# Minibinder design against a 4Fe-4S dicluster protein

The target is a 4Fe-4S dicluster domain-containing protein from a Candidatus Lokiarchaeota archaeon.

Target sequence: MKRLKINEKRCTGCTQCILVCPINLQIEPKLKQGVIPPKKDSKTDLIMRVINGKTTLIHPEYCYNKDFDFECERCVKICPTGAFQIIDEE

Starting minibinder: SDDLKDALKEVAKNSKTAKEMAKLVLDTLDKHGVDEEIRERGKLVAGNTKTMLADGADEEWVKNIAKKQMAIIADLAN

Predicted starting complex, target first:
């Protein structure tokens, strides 16, 4: 089973991963560069948000989940510092 | 590696705009013969900088992000 992970030490808070994520865009179509998205209920929140200058994974279980049939590497590929990894978990 | 770090610090210090900084980052990485992975990361810094400015992000904020990304990239190139 694959899972999305973030190395916060490499994160600069540039918001690119948040804006490129298809699920984030589906939840909040009006995402904007460098702007904090509107507050949402925790159960229906974005997959990821910038909190305290670092990207925090709120719903990483949506990525590479058989129940959602979703596989994506956009956040991995857009990050200039390589903060994201897709790792195998048991 | 110290030479690359010093060169990137000079780019950050001397660039007047974030767009100019993005171009000079790529030129600096090419001049230092970095490997393909590091060169691709530099392209991402430059491309993301241009996208942020085109979408109306604050110039000073964009410049500060690019500076932090260059510092991390320089460390990765060691």
């Amino acid at each position: 089973m694959k899972r999305l992970k973030i190395n916060e030490k490499r994160c600069t808070g540039c918001t690119q991963c948040i804006l490129v994520c298809p699920i984030n865009l589906q939840i909040e179509p009006k995402l904007k560069q460098g702007v904090i998205p509107p507050k949402k209920d925790s159960k229906t929140d974005l997959i990821m948000r910038v909190i305290n200058g670092k990207t925090t994974l709120i719903h990483p279980e949506y990525c590479y989940n058989k129940d959602f049939d979703f596989e994506c590497e956009r956040c991995v590929k857009i990050c200039p510092t390589g903060a994201f990894q897709i790792i195998d978990e048991e | 590696s110290d030479d690359l770090k010093d060169a990137l610090k000079e780019v950050a210090k001397n660039s007047k705009t974030a767009k100019e900084m993005a171009k000079l980052v790529l030129d600096t990485l090419d001049k230092h013969g970095v490997d393909e992975e590091i060169r691709e990361r530099g392209k991402l810094v430059a491309g993301n900088t241009k996208t942020m400015l085109a979408d109306g992000a604050d110039e000073e904020w964009v410049k500060n992000i690019a500076k932090k990304q260059m510092a991390i990239i320089a460390d990765l190139a060691n």

All structures here are computed models, and the binding outcomes drawn from them are predictions, not measurements.

## 1. R41L+L44V+N48H+D55Y

These edits lie in binder helix 3. Arg41 hydrogen-bonds to the backbone of target Pro80, Leu44 lies against target Ile78 and Pro80, Asn48 hydrogen-bonds to the target Ile78 backbone, and Asp55 to target Gln33.

The mutant greatly underperforms the starting design in silico and cannot be placed reliably. Lost hydrogen bonds may be responsible, but no single edit can be blamed. The starting design remains the template for further edits.

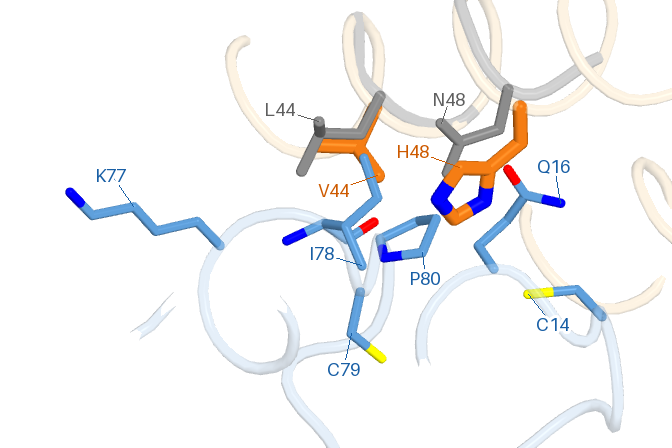
N48H and L44V laid onto the template's pose near target Gln16, Ile78 and Pro80, with old side chains gray, new ones orange and target residues blue. Throughout, dashed lines are the polar contacts of just the one model drawn; only those that persist from model to model count as bonds in the text.

## 2. A57V

Binder Ala57, in the loop between helices 3 and 4, only grazes target Gln33.

Predicted binding is sharply reduced, and the edit is dropped. Val57 does rest against Gln33, but the binder shifts and its Val45 loses contact with target Pro80. The branched side chain probably needs more room than this spot offers.

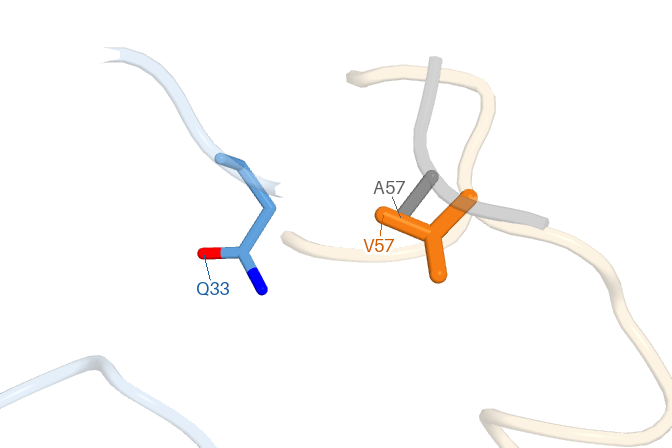
A57V beside target Gln33.

## 3. M52N+A57R+I65L+L76G

Binder Met52 (helix 3) covers target Cys14, Gln16 and Gln33, and loop residue Ala57 brushes Gln33. In helix 4, Ile65 meets target Cys14, while Leu76 skims target Arg10 and Thr81.

The set is predicted to weaken binding severely and is discarded. No dependable complex emerges. Lost nonpolar surface at 52 and added bulk at 57 are both plausible causes.

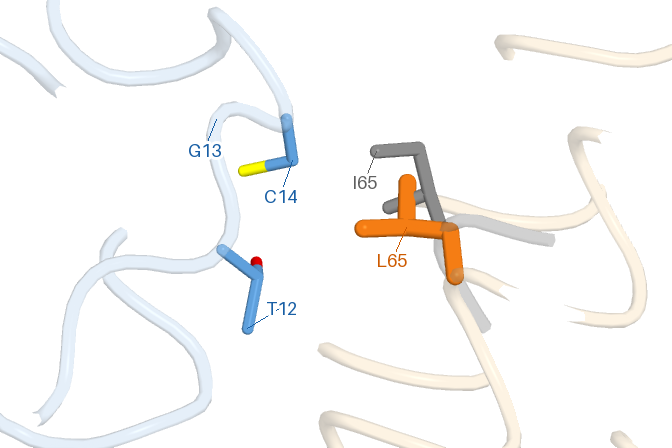
I65L near target Thr12, Gly13 and Cys14.

## 4. R41F+M52Q+Q69D+I73A

In binder helix 3, Arg41 holds the target Pro80 backbone and Met52 spans target Cys14, Gln16 and Gln33. In helix 4, Gln69 hydrogen-bonds to target Thr12 and contacts Pro80 and Thr81, while Ile73 just reaches Pro80.

In silico, the mutant falls far below the template, which stays. Its placement is uncertain. Phenylalanine cannot supply arginine's hydrogen bond, and aspartate puts a charge near the Pro80 ring, though neither effect is isolated.

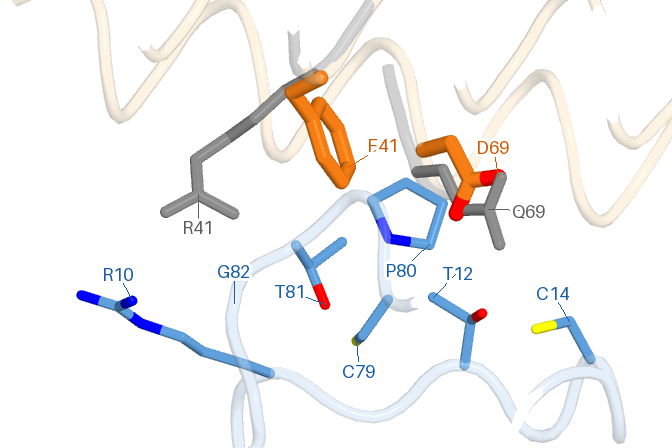
R41F and Q69D overlaid on the template's pose near target Arg10, Thr12, Pro80 and Thr81.

## 5. I72V

Ile72, in binder helix 4, sits against target Arg10 and Thr81.

Predicted binding is essentially unchanged, and the template keeps isoleucine. Val72 reaches the same residues, suggesting that isoleucine's extra carbon adds little.

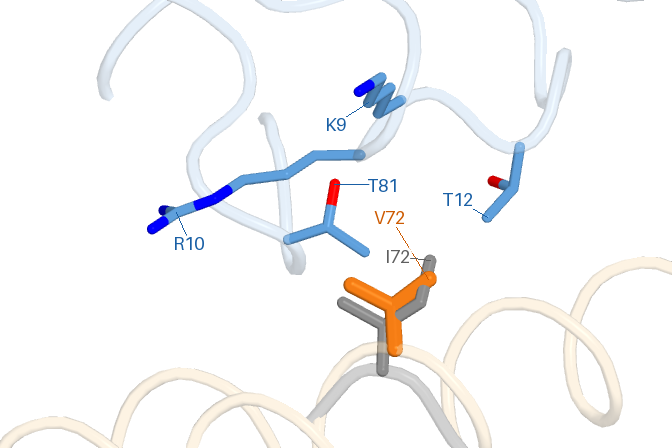
I72V beside target Arg10 and Thr81.

## 6. W61F

Trp61, in binder helix 4, lies against target Cys14 and Gly34.

Phenylalanine is predicted to weaken binding greatly, so tryptophan stays. The model finds no convincing binding position. An aromatic ring alone is evidently insufficient, and the broader indole may be needed to cover this target loop.

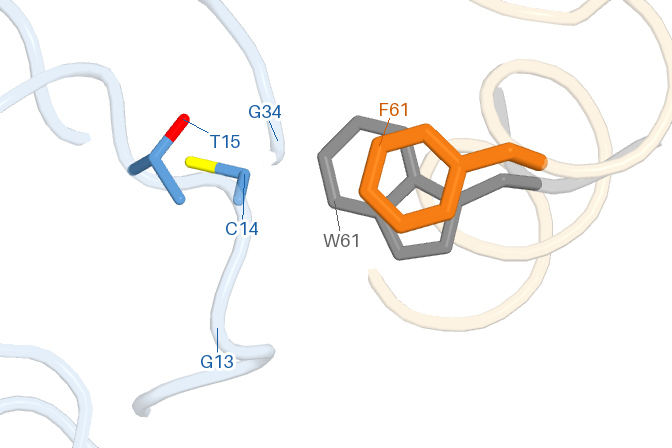
W61F superimposed on the template's pose near target Cys14 and Gly34.

## 7. A57E

Binder loop residue Ala57 makes only glancing contact with target Gln33.

The mutant underperforms heavily in silico and is set aside. Its docking is unresolved. Glutamate and valine differ in chemistry but are both larger than alanine, which points to limited space.

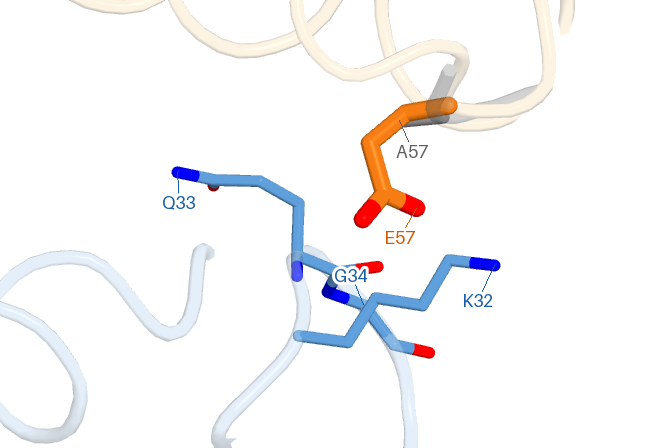
A57E laid onto the template's pose near target Lys32, Gln33 and Gly34.

## 8. D55N

Asp55, in binder helix 3, touches target Gln33 and hydrogen-bonds to it.

Predicted binding is improved, and this mutant becomes the template. Asn55 keeps the contact without the hydrogen bond, and binder Ala57 now settles against Gln33. A neutral amide of similar size may let the loop fit more closely.

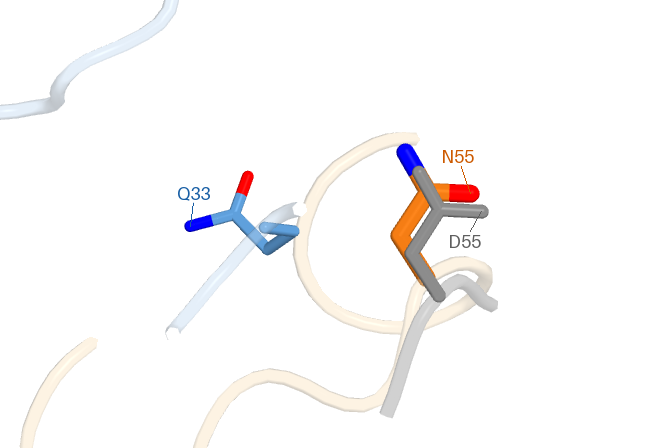
D55N next to target Gln33.

## 9. L44D+N48D+T51D+L76I

In binder helix 3, Leu44 rests on target Pro80, Asn48 contacts target Gln16 and hydrogen-bonds to the Ile78 backbone, and Thr51 grazes Gln16. Leu76 (helix 4) meets target Arg10.

The template is retained because predicted binding is drastically reduced. No trustworthy arrangement is found. Clustered carboxylates are probably costly to bury against Ile78 and Pro80, although the edits are not tested separately.

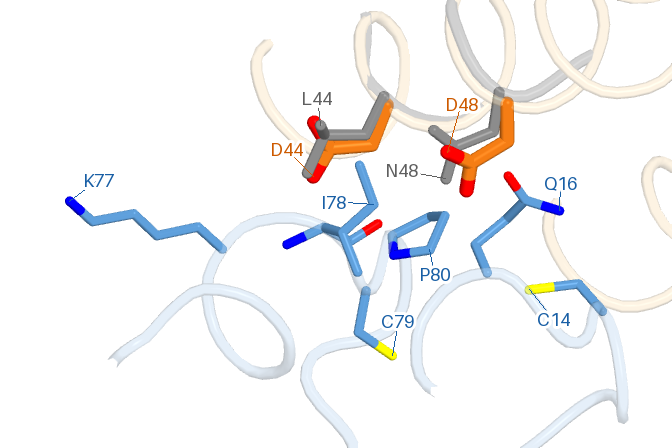
N48D and L44D overlaid on the template's pose near target Gln16, Ile78 and Pro80.

## 10. V45T+A57T+W61S+I72V

Binder Val45 (helix 3) touches target Pro80, and Ala57 (loop) touches target Gln33. In helix 4, Trp61 covers target Cys14, and Ile72 meets target Arg10 and Thr81.

This combination underperforms by a wide margin in silico and is not kept. The complex is poorly defined. I72V was tolerated alone, so shrinking Trp61 and enlarging Ala57 are likelier causes, with V45T's share unknown.

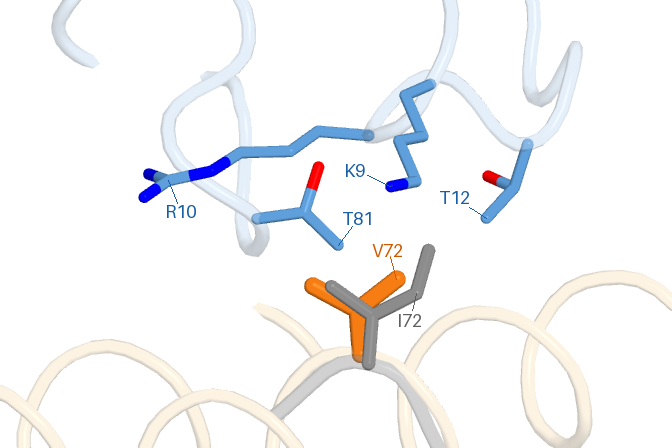
I72V superimposed on the template's pose near target Arg10 and Thr81.

## 11. R41L

Arg41, in binder helix 3, lies on target Pro80 and hydrogen-bonds to its backbone, close to the like charge of target Arg10.

The edit is predicted to weaken binding substantially and is rejected. The binder cannot be positioned with confidence. Arginine's reach and hydrogen bond seem to outweigh any repulsion, which may also bear on mutants 1 and 4.

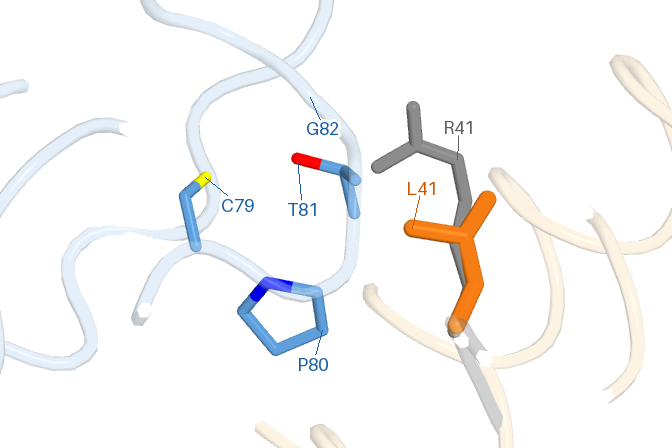
R41L laid onto the template's pose near target Pro80 and Thr81.

## 12. N14T

Asn14, in binder helix 1, has no persistent contact with the target.

The mutant outperforms the template in silico and replaces it, carrying D55N along. Thr14 makes no lasting target contact either, so the interface does not explain the gain.

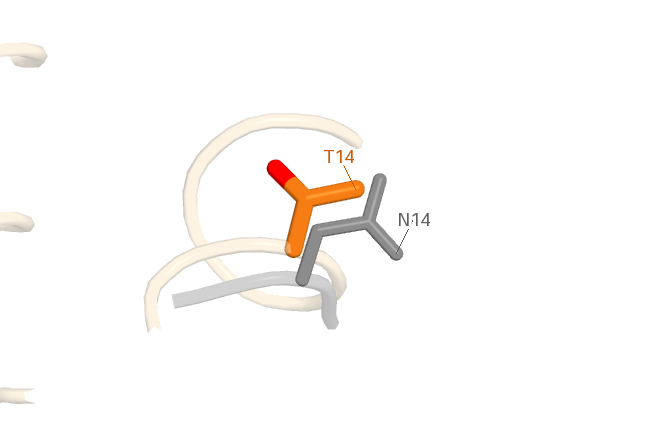
N14T, with no target residue close enough to draw.

## 13. Q69R

Gln69, in binder helix 4, hydrogen-bonds to target Thr12 and nestles against Pro80 and Thr81.

Predicted binding is greatly reduced, and glutamine is retained. Arg69 reaches target Cys14 and hydrogen-bonds to target Gln16, but the Thr12 hydrogen bond disappears and binder Asn48 stops packing against target Ile78. The long side chain appears to trade useful interactions for poorer ones.

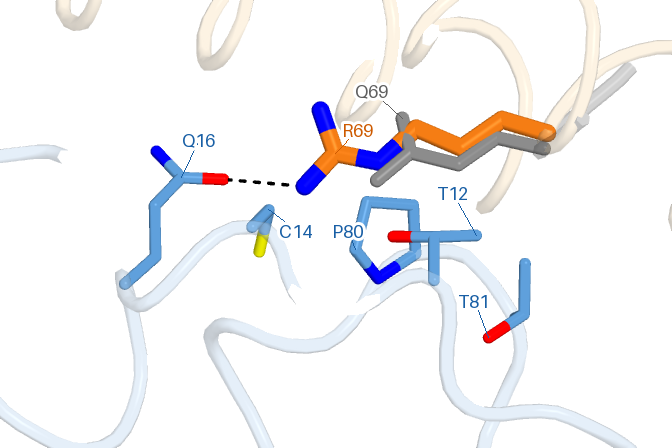
Q69R among target Thr12, Cys14, Gln16, Pro80 and Thr81.

## 14. L44N+W61D+K68R+Q69S

Binder Leu44 (helix 3) contacts target Ile78 and Pro80. In helix 4, Trp61 covers target Cys14, Lys68 leans on target Thr12, and Gln69 hydrogen-bonds to Thr12.

The mutant badly underperforms in silico, leaving the template as it is. No reliable binding mode appears. Smaller polar residues at 44, 61 and 69 probably strip away packing, and K68R cannot be judged separately.

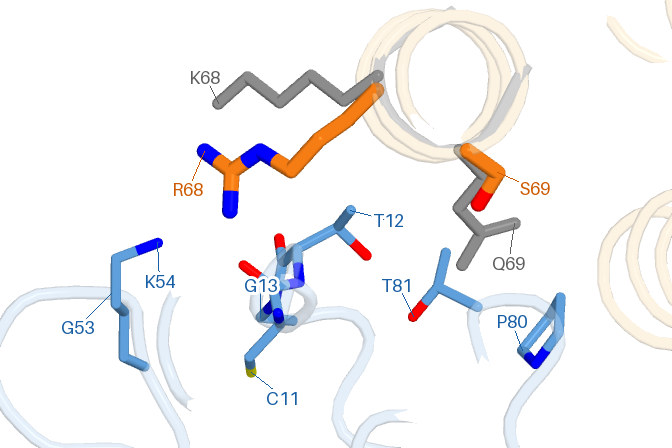
K68R and Q69S overlaid on the template's pose near target Thr12, Pro80 and Thr81.

## 15. I73Q

Ile73, in binder helix 4, has only marginal contact with target Pro80.

Glutamine is predicted to weaken binding markedly and is not adopted. The binder's position becomes uncertain. So light a contact hardly explains this, but isoleucine may support the binder's own helix packing.

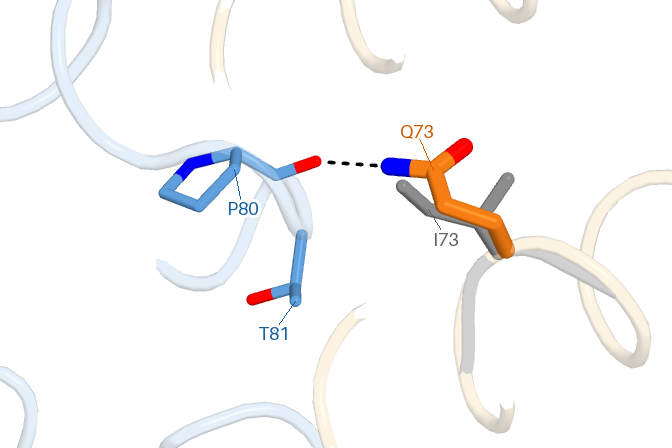
I73Q near target Pro80 and Thr81.

## 16. R41P+L44I+M52P+L76S

In binder helix 3, Arg41 hydrogen-bonds to target Pro80, Leu44 contacts target Ile78 and Pro80, and Met52 meets target Gln16 and Gln33. Leu76 (helix 4) touches target Arg10.

Predicted binding is steeply reduced, so the template stands. Modelling gives no credible complex. Prolines probably distort helix 3, and Arg41's hydrogen bond is no longer possible, obscuring any effect of L44I or L76S.

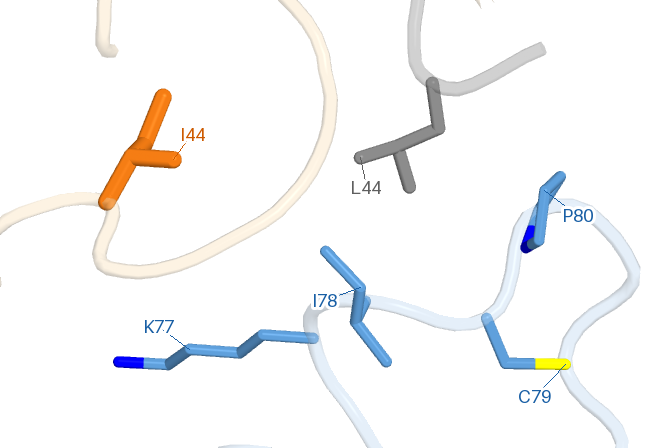
L44I superimposed on the template's pose near target Ile78 and Pro80.

## 17. L24G+V25L+L44I+Q69H

Binder Leu24 and Val25 (helix 2) make no sustained target contact. Leu44 (helix 3) lies on target Ile78 and Pro80. Gln69 (helix 4) hydrogen-bonds to target Thr12 and contacts Pro80 and Thr81.

The set is predicted to strengthen binding and becomes the template. Ile44 keeps leucine's contacts, while Gly24 and Leu25 make no steady ones. His69 preserves glutamine's interactions and adds target Cys14, and binder Leu76 moves from target Arg10 to Thr81. The compact ring may fill this space well while keeping the Thr12 bond that arginine lost, but no edit can take sole credit.

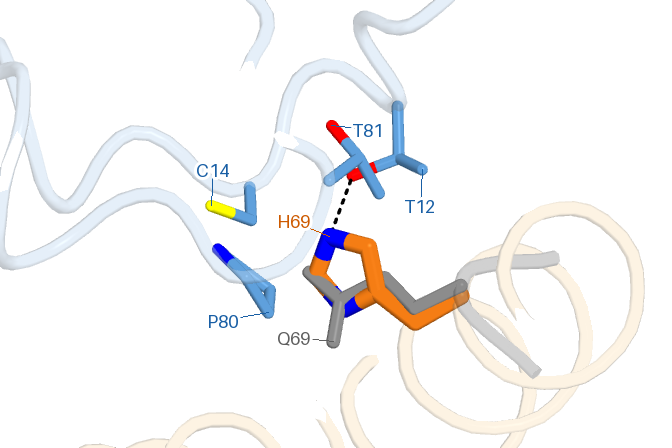
Q69H among target Thr12, Cys14, Pro80 and Thr81.

## The resulting design

Mutant 17 is the best overall, carrying N14T+L24G+V25L+L44I+D55N+Q69H. It far outperforms the starting design in silico, and its interface is modelled with confidence.

Final sequence: SDDLKDALKEVAKTSKTAKEMAKGLLDTLDKHGVDEEIRERGKIVAGNTKTMLANGADEEWVKNIAKKHMAIIADLAN

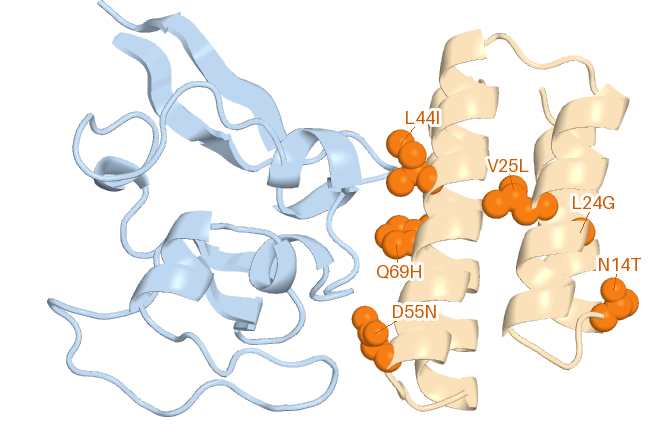
The whole final complex, with the target pale blue, the binder pale orange and side chains that differ from the start as orange spheres.

## What the predictions favor

Binder helices 3 and 4 carry the interface. Around target Ile78 and Pro80, the predictions favor arginine at 41 for its backbone hydrogen bond, with aliphatic residues at 44 and 45. Asn48 bonds to the Ile78 backbone and Met52 covers target Gln16 and Gln33, though positions 44, 45, 48 and 52 are edited only in combinations. Beside Gln33, neutral asparagine is preferred at 55 and small alanine at 57.

Along target Thr12 and Cys14, the favored binder residues are tryptophan at 61 and, at 69, a histidine or glutamine that hydrogen-bonds to Thr12, flanked by the retained Ile65 and Lys68. Position 72 accepts isoleucine or valine, while 73 prefers isoleucine to glutamine.

The predictions argue against enlarging 57, shrinking 61, removing Arg41 or putting arginine at 69. Prolines and clustered aspartates in helix 3 also look unfavorable, though only combined edits support this.